Client: The target is a phasin family protein from Rhodobacterales.

Target sequence: MCATKTTAAKPAGFMDSKDMPVWPAAQFFETLMEFGSELSTFTAARMKEDVDFTHTMLHCRTPAELYQAQLEFYKKAVNDYHDEAGKLVEIGRKIGFEEVI

Starting minibinder: GAKELIEEFKEFLKDLDEDEKELDEEEKEGDDDLADYRKLIREFIKSMKKFIKKLIKALEKNPNPASPDVVNAMVGFLIFLIFFPIYLIKNQ

Backbone model:
């Protein structure tokens, strides 16, 4: 079930043999690079959101404004983290889960 | 790349430094109904700065966002960002 293989330009499957293609290690490394790139983009975006949030919180003048700002921030955060999980799953599927399935 | 990310993160640190200075001036001017929340906001800012500095340091040491140290710093920061706003929503 967890046998994973990726194909770039050449058809090569993950085989339980010594004929494994050289580029499965390269594909794994390439996926790690893509994962790191996506995660860094998300981290920068969330960091901006949280910096903006501190600015907003600092300038709230009433408890009602404070709670509204917190709720909107939390709602967006939940959606953003959910969307990011989907992107990370898709990056993992590029390597070879689609080839196995 | 990594260099652009580091500069962006440094700009965020500058923004947070300015917010922290504003909090310092507001605390000197007296008490108000939001004093407890400002204390929590200060703790949030201090924690964010700590995580951002750790991430910058990891990127300067190893400018590959996929490196274990950078990934660990990013994940730790993202986890912190989930939980701290929940603490700000206190129920009295």
């Amino acid at each position: 079930m967890c046998a994973t293989k990726t194909t770039a330009a050449k058809p090569a499957g993950f085989m339980d043999s010594k004929d494994m293609p050289v580029w499965p290690a390269a594909q794994f490394f390439e996926t790690l690079m893509e994962f790191g790139s996506e995660l860094s983009t998300f981290t920068a975006a969330r960091m901006k959101e949280d910096v903006d949030f501190t600015h907003t919180m600092l300038h709230c003048r009433t408890p009602a404004e404070l709670y509204q700002a917190q709720l909107e921030f939390y709602k967006k955060a939940v959606n953003d983290y959910h969307d990011e999980a989907g992107k990370l799953v898709e990056i993992g599927r590029k390597i070879g889960f689609e080839e196995v399935i | 790349g990594a260099k652009e990310l580091i500069e962006e993160f440094k700009e965020f640190l500058k923004d947070l430094d300015e917010d922290e200075k504003e909090l310092d001036e507001e605390e000197k001017e007296g008490d108000d109904d939001l004093a407890d929340y400002r204390k929590l906001i200060r703790e949030f800012i201090k924690s964010m700065k700590k995580f951002i500095k750790k991430l910058i340091k990891a990127l300067e040491k190893n400018p590959n966002p996929a490196s274990p140290d950078v990934v660990n710093a990013m994940v730790g920061f993202l986890i912190f960002l989930i939980f701290f706003p929940i603490y700000l929503i206190k129920n009295q």

Consultant: Every structure and binding outcome here is computed, and none comes from a measurement.

Client: What do the binder edits L23Y, L78V and L88F do?

Consultant: The modelled interaction gets weaker. In helix 3, L78 touches target L39, F42, R46 and Y81, while the shorter valine reaches only Y81. That loss may outweigh Y23's new hydrogen bonds to the target backbone and F88's added contact with target M57.

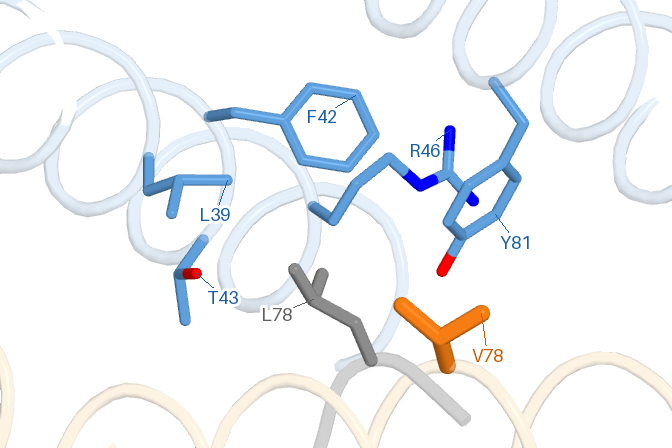
L78V beside target L39, F42, R46 and Y81, with the old side chain gray, the new one orange and target residues blue. The close-ups each come from a single predicted structure, whose polar contacts are dashed; a bond that most other predictions lack is treated as absent in the text.

Client: How about E7K, F12R and I89F?

Consultant: Computed binding goes up, and this candidate becomes the parent sequence. In helix 1, R12 keeps phenylalanine's contacts with target M47, K48 and V51, plausibly through its hydrocarbon stem. Neither K7 nor F89 touches the target steadily. Packing grows elsewhere, including binder M48 against target V51, but no single edit can take the credit.

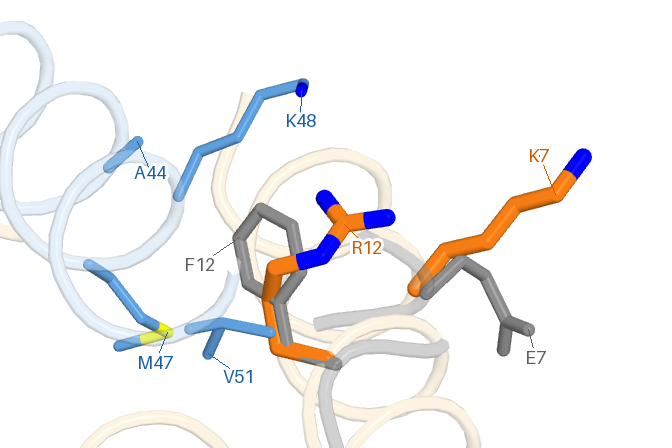
F12R and E7K with target A44, M47, K48 and V51.

Client: What about Y37K with P85D?

Consultant: Predicted binding holds level, so the parent sequence stays. In helix 2, K37 adds hydrogen bonds to the target backbone but gives up target L66. In helix 3, D85 forms a salt bridge with target R46 while approaching target D50, so attraction and repulsion may cancel.

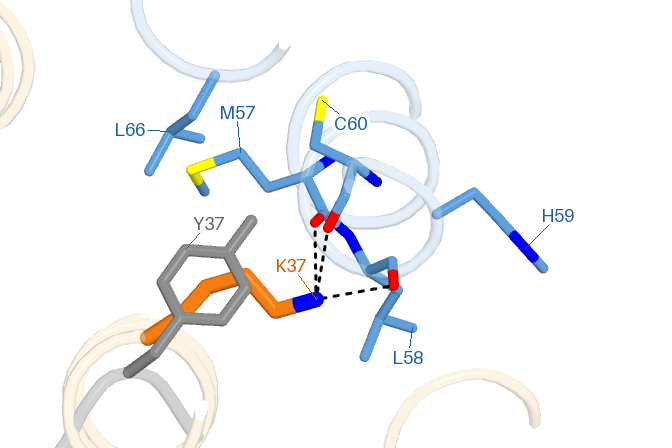
Y37K near target M57, L58, C60 and L66.

Client: And I41M with M48H, both in helix 2?

Consultant: This candidate is a poorer predicted binder. M41 extends from target M57 to T54 and L58, and H48 keeps methionine's packing while hydrogen bonding to target D50. Those gains don't explain the decline, though partly burying a polar histidine could be costly.

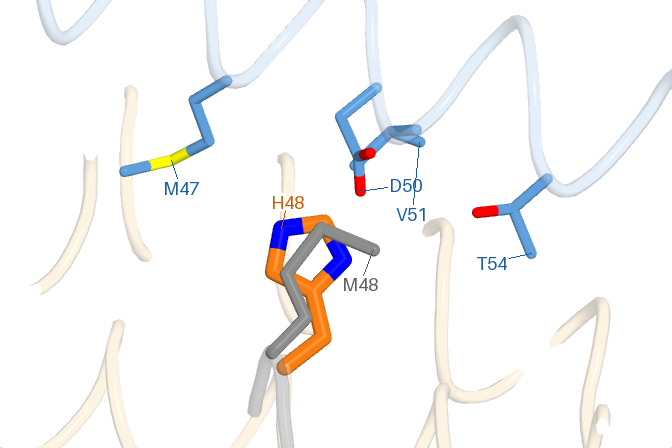
M48H with target M47, D50, V51 and T54.

Client: How do E26P, L78E and L81V fare?

Consultant: The modelled interaction is about as strong, and the edits are left behind. E78 trades packing against target F42 for a salt bridge with R46, near the target's like-charged D50. V81 keeps target D50 and exchanges R46 for F73, while P26 makes no lasting contact. The binder also shifts, blurring individual effects.

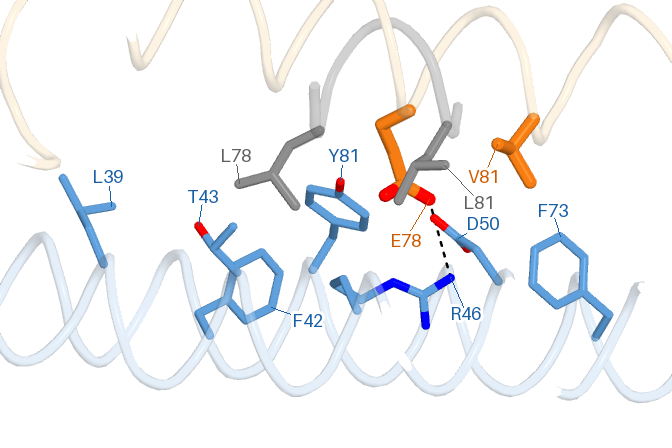
L78E and L81V beside target F42, R46, D50, F73 and Y81.

Client: What happens with F77R and L81Q?

Consultant: Computed binding goes down sharply. In helix 3, F77 covers target T43 and M47, and L81 lies against target R46 and D50. The replacements gain a salt bridge and hydrogen bonds but lose T43 and R46. Polar pairing probably cannot repay the lost hydrophobic packing and the cost of shedding water.

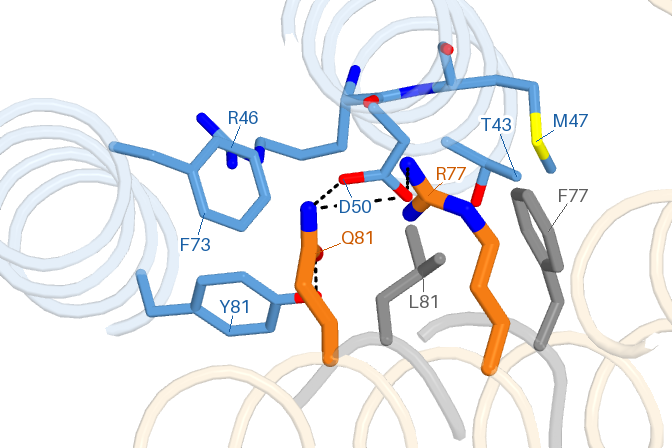
F77R and L81Q with target T43, R46, M47, D50 and Y81.

Client: And D19L with D36G?

Consultant: By the score, it ties with the parent sequence, which is kept. In helix 1, leucine replaces D19's hydrogen bonds to target T54 and H55 with packing, suggesting those bonds are replaceable. Binder position 36 has no steady contact either way.

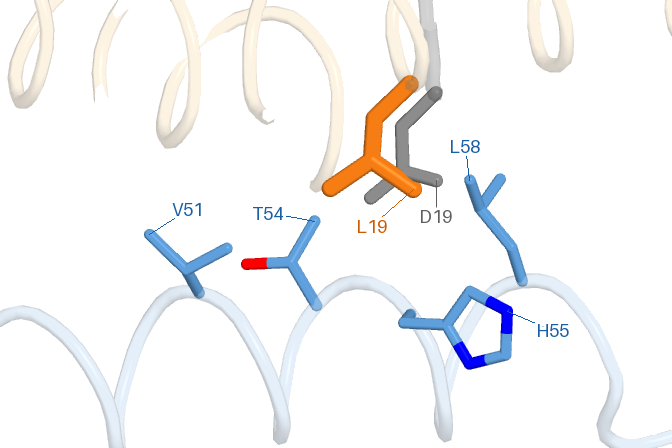
D19L near target T54, H55 and L58.

Client: What do F9L and E22T do?

Consultant: Predicted binding hardly moves, and neither edit is kept. L9 retains target M47 but loses A44, while T22 retains target L58 but loses the hydrogen bond to H59. These helix 1 sites apparently tolerate some shortening.

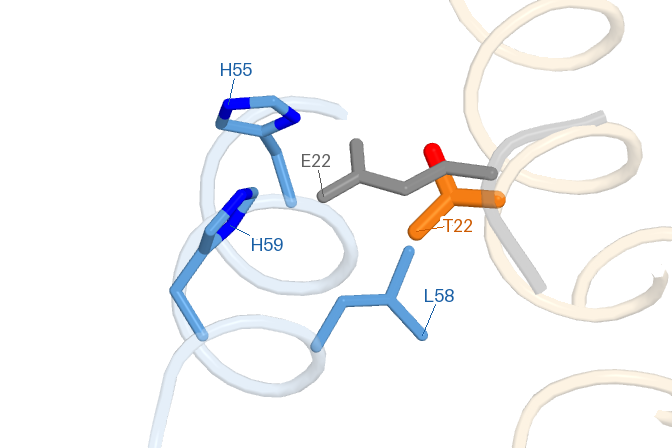
E22T beside target H55, L58 and H59.

Client: How about E8R, R12V and M74T?

Consultant: The modelled interaction gets much weaker. In helix 3, M74 spans target L39, S40 and T43, whereas threonine reaches only L39. V12 likewise loses target K48 and V51, and binder position 8 stays marginal. Both short, branched replacements probably leave target surface uncovered.

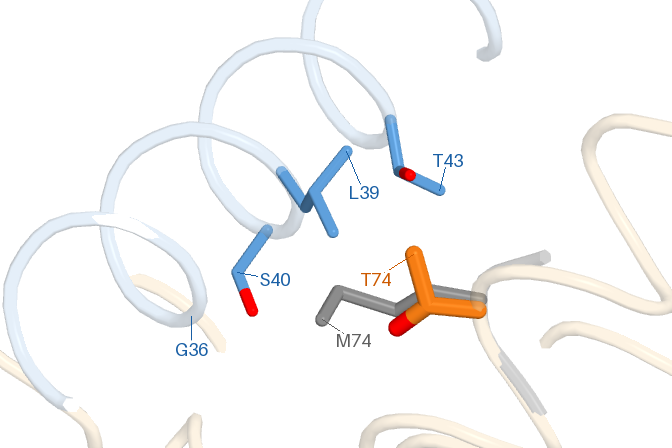
M74T with target L39, S40 and T43.

Client: What comes of I45L, A66S and V71E?

Consultant: The candidate is inferior by the score. L45 still meets target T54, and loop residue S66 still meets target M33. E71 presses against target L39, which valine only grazes. Placing polar or charged groups beside those hydrophobic side chains may be the cost.

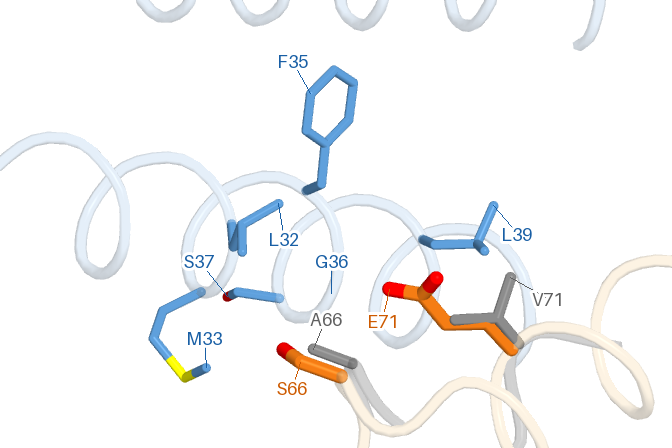
A66S and V71E near target M33, F35, G36 and L39.

Client: And Y37F with E43Q?

Consultant: This is a better predicted binder and becomes the parent sequence. F37 loses tyrosine's hydrogen bond to the target M57 backbone but still rests on M57 and L66, suggesting the ring suffices. Q43 has no stable contact. Binder L34, M48 and L88 gain packing, though which edit helps is unresolved.

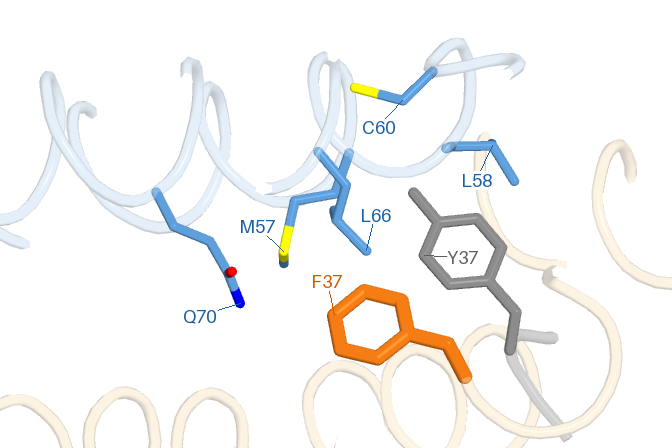
Y37F beside target M57, L58 and L66.

Client: What about F9I and V71Y?

Consultant: Computed binding falls steeply. I9 loses target A44, while Y71 fills in against target F35, G36 and L39 and hydrogen bonds to the backbone there. Binder D19 and F44 lose contacts with target T54. Since the F9L candidate tolerates losing A44, the bulky tyrosine or isoleucine's branching may be disturbing the fit.

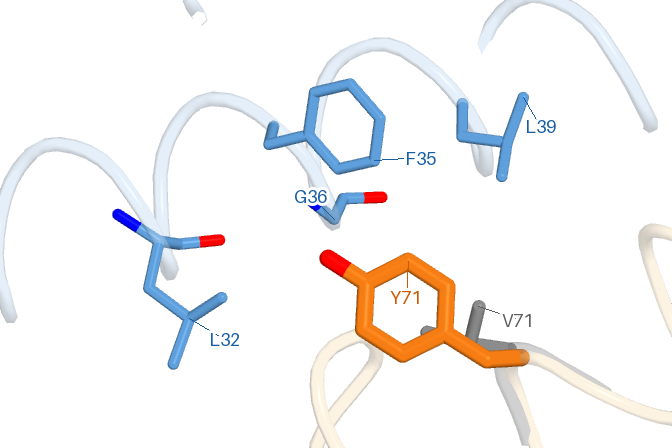
V71Y with target L32, F35, G36 and L39.

Client: How does F37Y with I82L compare?

Consultant: It is comparable by the score, so the parent sequence stands. Y37 keeps target L66 but loses M57, and L82 meets target Y81 as isoleucine does. This cautions against crediting the earlier gain to F37 alone.

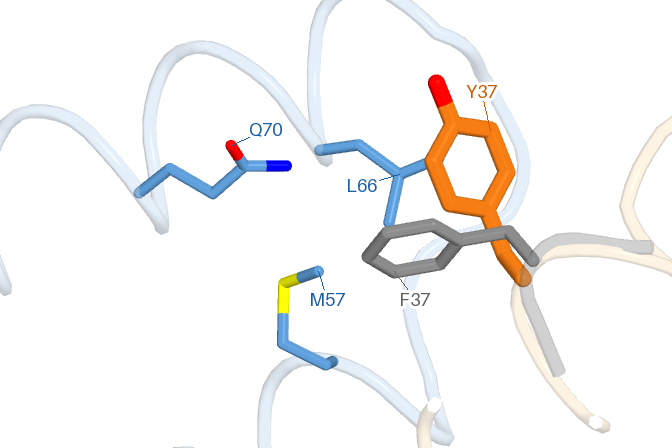
F37Y near target M57, L66 and Q70.

Client: And D15L with L81R?

Consultant: The candidate is a far poorer predicted binder. L15 preserves contact with target V51. R81 forms a salt bridge with target D50 but brings positive charge beside target R46, where leucine packs. Repulsion there, along with binder F77 losing target T43, may explain the drop.

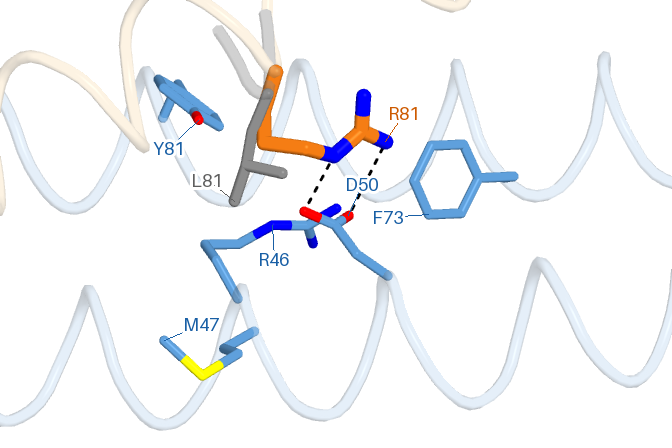
L81R beside target R46, D50 and F73.

Client: What do L16M and E22Y do?

Consultant: Computed binding is essentially unchanged, and neither edit carries forward. M16 keeps target V51. Y22 moves its hydrogen bond from target H59 to R61 and still lies against L58, apparently an even exchange.

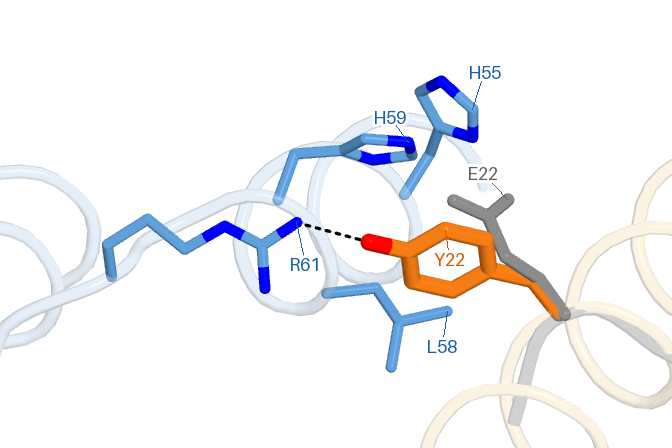
E22Y with target L58, H59 and R61.

Client: How about E22L, L81Y and Q92L?

Consultant: The modelled interaction weakens. L22 and L92 cannot make their predecessors' hydrogen bonds to target H59 and Q70. The new tyrosine loses target R46 and only brushes D50. All three sites loosen, so any could contribute.

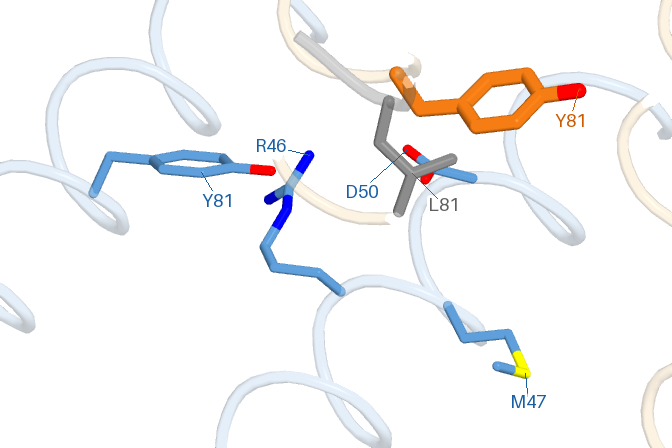
L81Y near target R46, M47, D50 and Y81.

Client: Which design comes out best overall?

Consultant: The parent sequence carrying E7K, F12R, Y37F, E43Q and I89F. It is a far better predicted binder than the start, with a confidently modelled interface in which F89 now meets target Y67 and Q70.

Final sequence: GAKELIKEFKERLKDLDEDEKELDEEEKEGDDDLADFRKLIRQFIKSMKKFIKKLIKALEKNPNPASPDVVNAMVGFLIFLIFFPIYLFKNQ

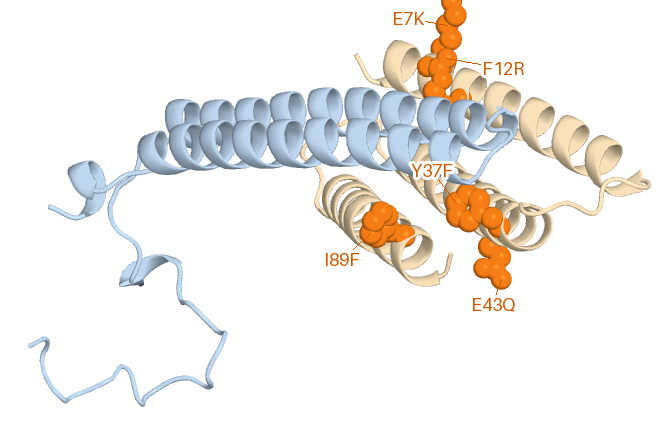
The final complex, with the target pale blue, the binder pale orange and side chains differing from the start as orange spheres.

Client: So what does this target want from a binder?

Consultant: The predictions favor broad, mostly hydrophobic packing from all three helices, though grouped edits make each preference an inference. Binder M74, F77 and L78 cover the target from L39 to M47, with a long side chain at 12 reaching target M47, K48 and V51. Nonpolar residues at binder 41 and 48 and an aromatic ring at 37 continue that surface toward target L66.

At binder 81, they favor a modest aliphatic residue, since candidates with glutamine, arginine or tyrosine all decline. Binder 19 and 22 are more permissive. The predictions disfavor short, branched residues at 12, 74 and 78, bulk or charge at 71, and trading hydrophobic packing for polar bonds to target D50.